# Substitutions in a nanobody against ParE

The target is the plasmid stabilization protein ParE from Inquilinus: MARRRWQVRLTVEAEQDLVSIIAWTRRTFSASQARRYNETIIRAAAILANGPSVLGSIARDGVRPGIRTLHIAKSGRAGRHLLIYRQAGDNLITVLRILHDAMDLAQHLPADDDAE

The starting binder is this nanobody: QVQLVESGGGLVQAGDSLRLSCAASGRTFSSYAMGWFRQALGKEREFVAVINGSGGSTYYTDSVKGRFTISRDNAKNTVYLQMNSLKPEDTAVYYCARPRYEGIFIGRSGLLYDYWGQGTQVTVSS

Predicted starting complex, target first:
Amino acid sequence: MARRRWQVRLTVEAEQDLVSIIAWTRRTFSASQARRYNETIIRAAAILANGPSVLGSIARDGVRPGIRTLHIAKSGRAGRHLLIYRQAGDNLITVLRILHDAMDLAQHLPADDDAE
Amino acid sequence: QVQLVESGGGLVQAGDSLRLSCAASGRTFSSYAMGWFRQALGKEREFVAVINGSGGSTYYTDSVKGRFTISRDNAKNTVYLQMNSLKPEDTAVYYCARPRYEGIFIGRSGLLYDYWGQGTQVTVSS
């Protein structure tokens, strides 16, 4: 049985999160560290192409039904951020936010958003 | 090894049209989203348009909606940007870009793209 590859899309808010994280990393550390961290985040997001319930993903239905998180460190590289995502269709995963792992998920989720 | 080669730039008058092409090397072209970005002198590179692998989904920055059309020909491994009603503010070097990962990302941030062409200059005079 062949496993189907999922499409992974970032919302505008998640793309803004990525830009902000990388800009902060560049200012605080270096351009090379920022490029490396960008690769780490993208590598973690690519894991979601294997489906919404990948190893290391955590259901967050108590915060909002259908929401899952995957920690960036599950890519095999150091990181302090979570990918906040949901299934948005048969083969579509939408990353809603990229938040520091210390943040309160409930306070930082956007209103329900049916982006496909 | 992926190579992206843009062509079709030039000097035109306001109101003119141009069509940019980006030829991509390698197999599985149809599995990848493709994006167009532009960089005006002294400014940061900005998103213009993106098209998914099948060509079924497109997104544009607001300033080009209704004037620019992104398309692709998967048999020719080529993505296009049809630019109509050109304005002086469209003057820039235009880059095509491709993500590292097949079919995964359809996005507007340059941080999602790993491979970039050398660019083609578009100059729109008034």

The site spans a target strand (Q7 to L10) and neighbouring helices, which offer hydrophobic side chains such as L18, V19, I22 and I42 alongside the acidic E15. The binder meets it mainly through its CDR3 loop, including Y101 to L112. Numbering is sequential along each chain and follows no antibody scheme. All structures and binding effects here are computed, and none is measured.

## Design 1: E102N/G103L

Problem: Is E102N/G103L worth making in the binder?

Solution: Not for binding, as little change is predicted. N102 gives up the salt bridge to target R5. Where glycine only grazed the strand, L103 forms a backbone hydrogen bond with target V8 and rests against V8 and A46, but binder I104 stops packing on those residues. Gains and losses may cancel. The starting design remains the running best.

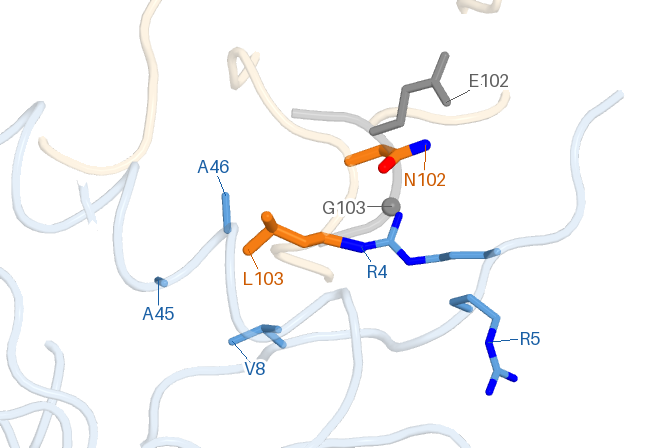
E102N/G103L near target R5, V8 and A46, with old side chains gray, new ones orange and target residues blue. Dashes in these pictures mark polar contacts in a single prediction; the discussion ignores those that don't recur across predictions.

## Design 2: I104T/S109G

Problem: Compared with the running best, does I104T/S109G improve binding?

Solution: No, predicted binding declines. Binder I104 pairs with the backbone of target V8 and fills space by V8, A46 and A49. The smaller, polar T104 instead hydrogen-bonds to the target backbone at W6 and Q7, and binder E102 loses its salt bridge. G109 gains a backbone bond to target E15, which apparently cannot repay the lost hydrophobic contact. The pair is dropped.

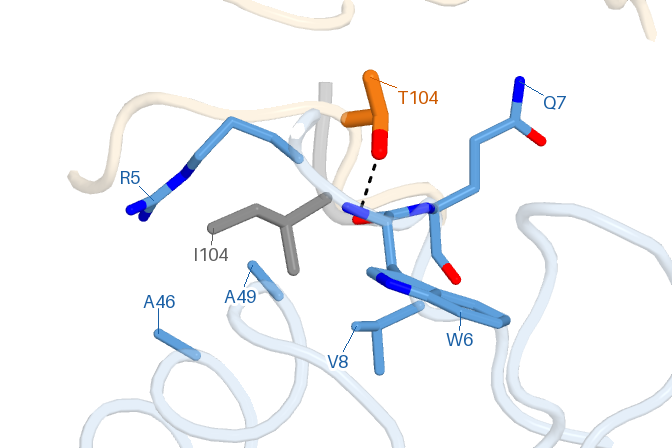
I104T beside target W6, Q7, V8, A46 and A49.

## Design 3: I104E/G107A

Problem: With I104E/G107A, would the binder hold the target more firmly?

Solution: No, less firmly, according to the prediction. E104 lies against target Q7, abandoning isoleucine's backbone bond and hydrophobic contacts, and the salt bridge to target R5 goes too. A107, like glycine, hardly reaches target E15. A carboxylate probably suits the nonpolar patch around V8 poorly, and neither substitution is kept.

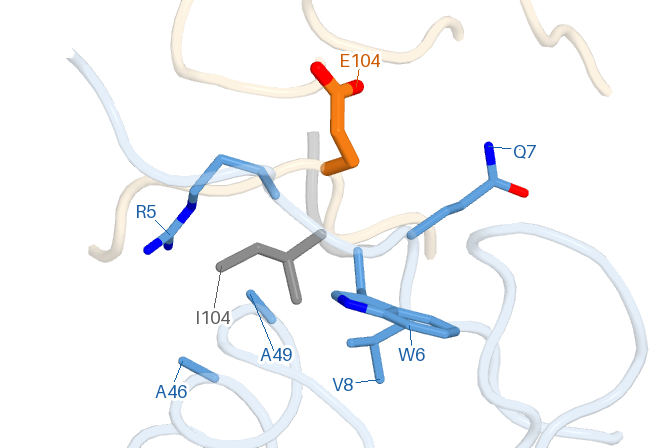
I104E with target Q7, V8, A46 and A49.

## Design 4: Y59K/L111N

Problem: Is binding preserved, improved or reduced following Y59K/L111N?

Solution: Reduced, in the model. Binder N111 keeps the backbone bond to target N38 but loses leucine's packing against L18, V19, I22 and N38. In CDR2, K59 replaces tyrosine's hydrogen bond to target R9 with a nearby positive charge. Either change could hurt, despite new polar contacts elsewhere. The running best stands.

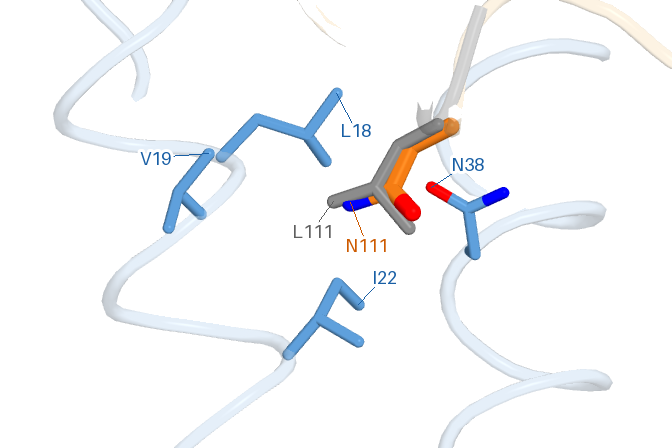
L111N facing target L18, V19, I22 and N38.

## Design 5: I106W/S109D

Problem: Would I106W/S109D make the binder better or worse?

Solution: Worse, by prediction. Both binder positions start with only glancing contacts. W106 now leans on target R9 and D109 on target V19, while binder I104 stops packing on V8. The tryptophan may displace its neighbours, or the aspartate may be unwelcome near the acidic E15. Both are discarded.

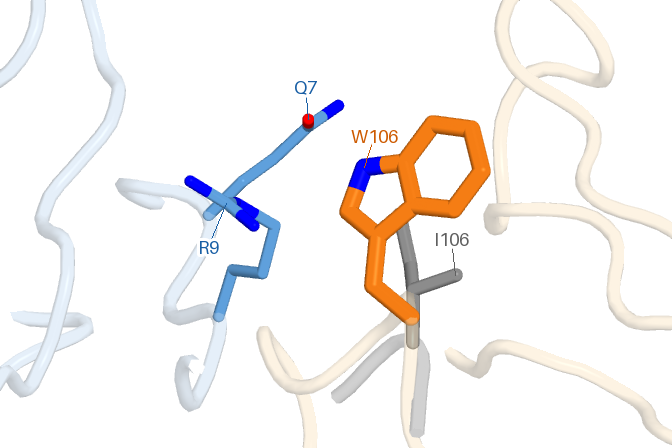
I106W next to target Q7 and R9.

## Design 6: G107R/L111M

Problem: Is G107R/L111M worth trying?

Solution: Probably not, since predicted binding falls sharply. Unlike glycine, R107 reaches the target, hydrogen-bonding with E15 and E116, but it brings a positive charge close to R9. Binder M111 retains target V19 and I22 while losing L18 and N38. Repulsion and a looser hydrophobic fit may both contribute. The running best is unchanged.

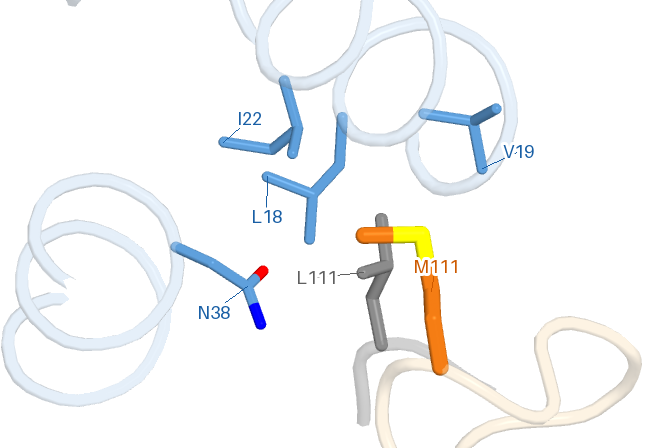
L111M among target L18, V19, I22 and N38.

## Design 7: G107Y/L112M

Problem: Does the G107Y/L112M version bind better than the running best?

Solution: No, predicted binding declines steeply. In the running best, binder G107 skims target E15 and L112 rests against it. The variant cannot be placed reliably, so its contacts offer no explanation. A bulky ring may disturb a loop shape that glycine allows, though M112 could also matter. Neither is retained.

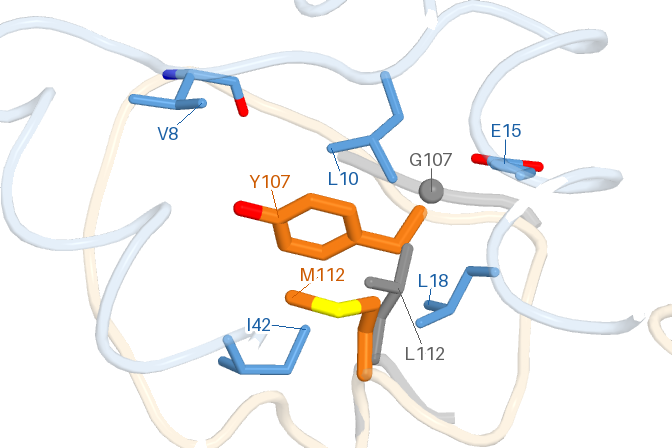
G107Y/L112M overlaid on the earlier design's pose, near target L10, E15, L18 and I42.

## Design 8: Y101L/L111Q

Problem: Would Y101L/L111Q give a firmer hold on the target?

Solution: No, a much weaker one is predicted, and the binding position becomes uncertain. The pair removes the binder's aromatic ring from target I42 and A46 and puts a polar amide where leucine met L18, V19 and I22. Disturbing both hydrophobic contacts is a plausible cause. The starting design stays.

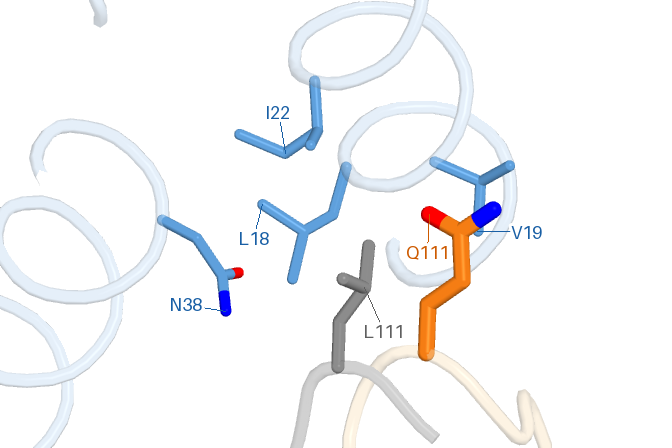
L111Q with target L18, V19, I22 and N38.

## Design 9: G103H/I104F

Problem: Does G103H/I104F preserve, improve or reduce binding?

Solution: It improves predicted binding. Binder H103 packs against target R5 and Q7 and takes up the backbone bond to V8 that I104 made. F104 settles against V8, I42 and A45, the last two previously met by binder F105, which now lies along the strand. This rearrangement may seat the loop better, even without E102's salt bridge. The pair shares the credit and becomes the running best.

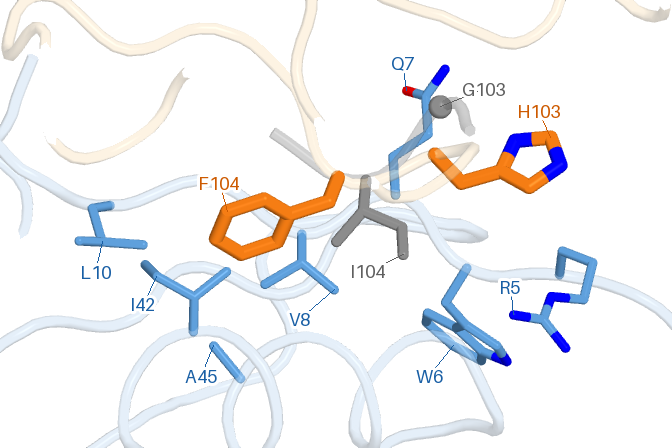
G103H/I104F beside target R5, Q7, V8, I42 and A45.

## Design 10: H103A/F105R

Problem: Is the binder better or worse with H103A/F105R?

Solution: Better, the model predicts. A103 sheds histidine's contacts with target R5 and Q7. R105 stays against Q7 but gives up phenylalanine's contacts with R9 and L92. Both keep their backbone bonds to target V8, suggesting that strand pairing matters more here than side-chain packing. The contacts do not explain the gain itself. Both substitutions join the running best.

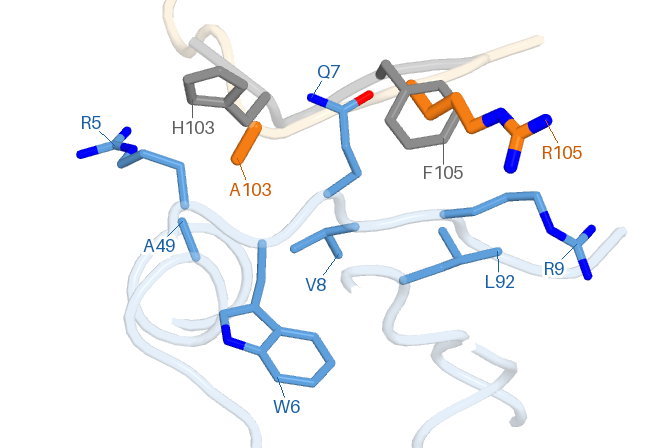
H103A/F105R along target R5, Q7, V8, R9 and L92.

## Design 11: Y101I/F104M

Problem: Would Y101I/F104M be worthwhile?

Solution: Probably not, as a large drop in binding is expected. In the running best, binder F104 nestles among target V8, L10, I42, A45 and A46, whereas M104 only brushes V8. I101 keeps tyrosine's contacts with I42 and A46 but loses R43. Salt bridges gained elsewhere seemingly cannot make up for the vacated patch. The pair is rejected.

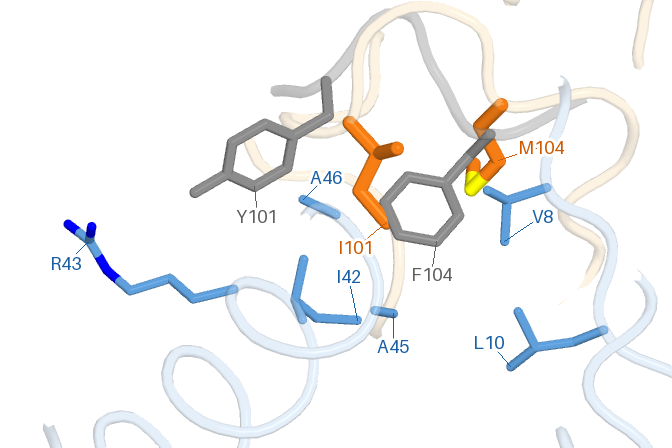
Y101I/F104M facing target V8, L10, I42, R43, A45 and A46.

## Design 12: Y101K/A103D

Problem: Against the running best, does Y101K/A103D improve binding?

Solution: No, it is predicted to bind far less well, with no dependable placement. Lysine replaces a binder ring that lay on target I42, R43 and A46, and aspartate enters where the backbone pairs with V8. Charges may be costly in these largely nonpolar surroundings, and R43 might repel the lysine. Neither is carried forward.

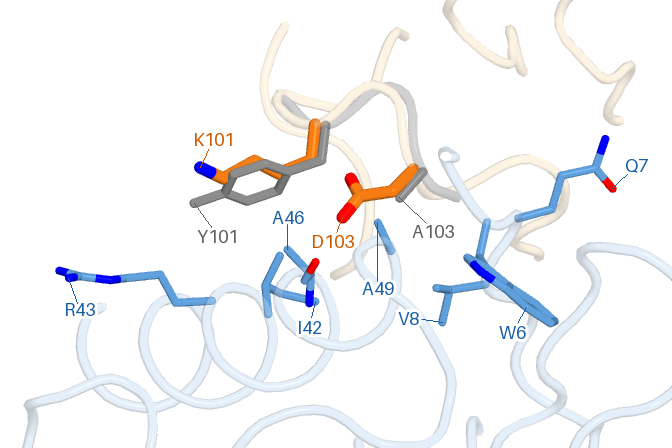
Y101K/A103D near target V8, I42, R43 and A46.

## Design 13: S31D/I106L

Problem: Would the binder grip more firmly with S31D/I106L?

Solution: Yes, a firmer grip is predicted. Binder position 31, in CDR1, makes no lasting target contact as serine or aspartate. I106 grazes target R9 and E15, and L106 only E15. These contacts do not account for the gain, which might reflect loop shape or longer-range attraction to the arginine-rich target. This becomes the running best.

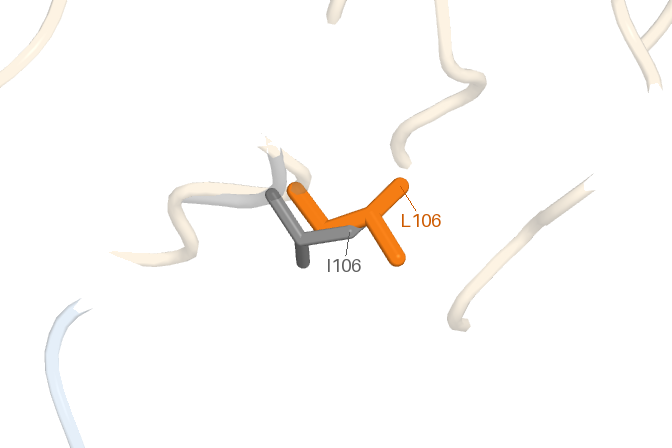
I106L, with no target residue near enough to be drawn.

## Design 14: F104V/L111A

Problem: After F104V/L111A, is binding preserved, improved or reduced?

Solution: Greatly reduced, by prediction, and no trustworthy pose emerges. Both binder side chains remain nonpolar but shrink. Valine probably cannot span the patch from target V8 to I42, nor alanine fill the space by L18, V19 and I22. The running best is retained.

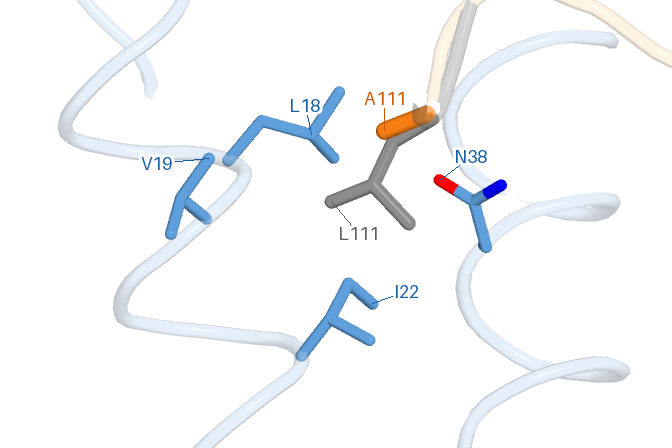
L111A overlaid on the earlier design's pose, with target L18, V19, I22 and N38.

## Design 15: S109G/L111M

Problem: Does S109G/L111M make for a better or a worse binder?

Solution: A much worse one, in the model. G109 loses most of serine's contact with target E15, and binder L112 slips off L18. M111 stops packing on target N38 but keeps the backbone bond and still meets L18, V19 and I22. Such modest changes explain the large drop only partly. Leucine's branched shape may fit better, or glycine may loosen the loop. Both are dropped.

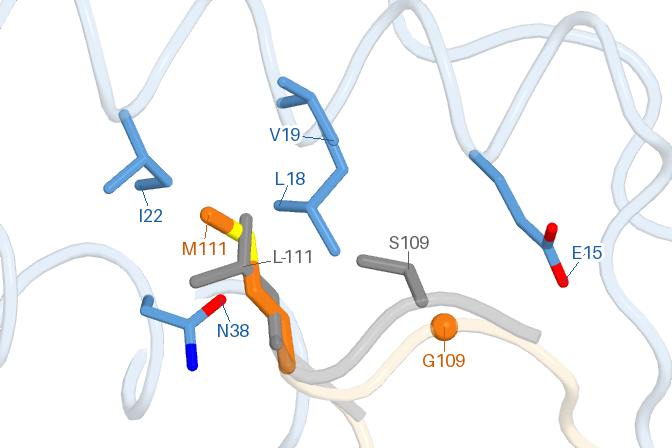
S109G/L111M beside target E15, L18, V19, I22 and N38.

## Design 16: Y59K/R108N

Problem: Is Y59K/R108N worth adopting?

Solution: Probably not, because predicted binding falls a long way and the pose is uncertain. In the running best, binder Y59 touches target E116, while R108 forms a salt bridge with E15 and hydrogen-bonds to the backbone of L10. The short, neutral asparagine cannot make that bridge, a likely cost, though K59 may contribute. Neither is kept.

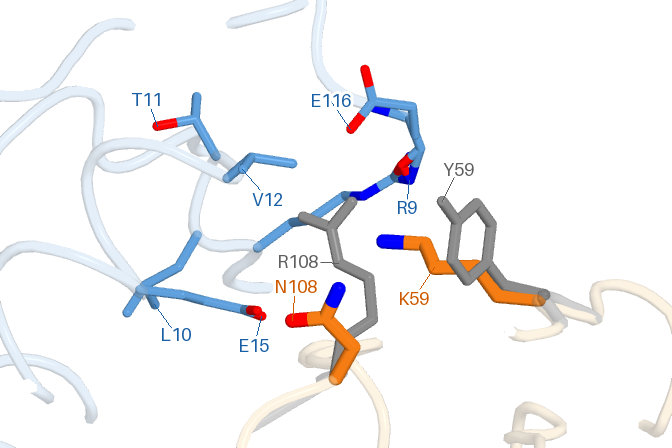
Y59K/R108N overlaid on the earlier design's pose, near target R9, L10, E15 and E116.

## The resulting binder

The best overall is design 13, which differs from the start by S31D/G103A/I104F/F105R/I106L: QVQLVESGGGLVQAGDSLRLSCAASGRTFSDYAMGWFRQALGKEREFVAVINGSGGSTYYTDSVKGRFTISRDNAKNTVYLQMNSLKPEDTAVYYCARPRYEAFRLGRSGLLYDYWGQGTQVTVSS

It is predicted to bind far better than the starting design, with a confidently modelled interface.

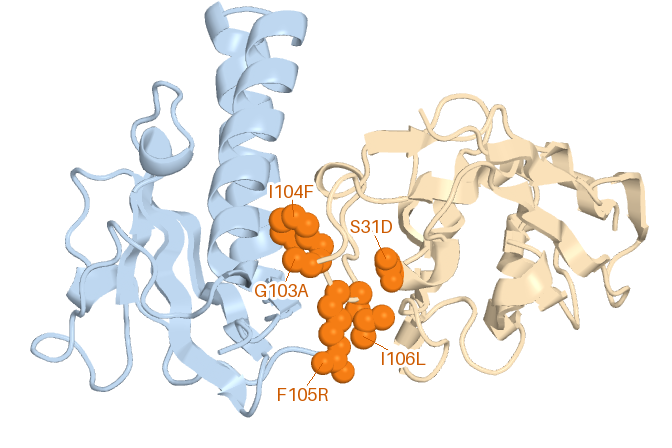
The whole final complex, with the target pale blue, the binder pale orange and side chains that differ from the start as orange spheres.

## What this target wants

Every design changes a pair of residues, so preferences at single positions are inferences. The predictions favor a CDR3 with well-fitted hydrophobic anchors: F104 against target V8, L10, I42, A45 and A46, L111 against L18, V19 and I22, and Y101 across I42, R43 and A46. Designs with threonine, glutamate, methionine or valine at binder position 104 all fare worse in the model, as does every design that replaces L111 or Y101.

Around these anchors, the predictions favor backbone pairing with target V8 through binder positions 103 and 105, where alanine and arginine serve well. They also favor keeping R108 for its salt bridge to target E15, with S109 and L112 packed nearby. The bridge from binder E102 to target R5 appears in the final design but seems less essential. D31 and L106 accompany a predicted gain without a clear role at the interface.

The predictions argue against shrinking the anchors or making them polar, replacing binder G107, and placing additional positive charge beside target R9. Extra hydrogen bonds and salt bridges do not appear to compensate for lost hydrophobic fit.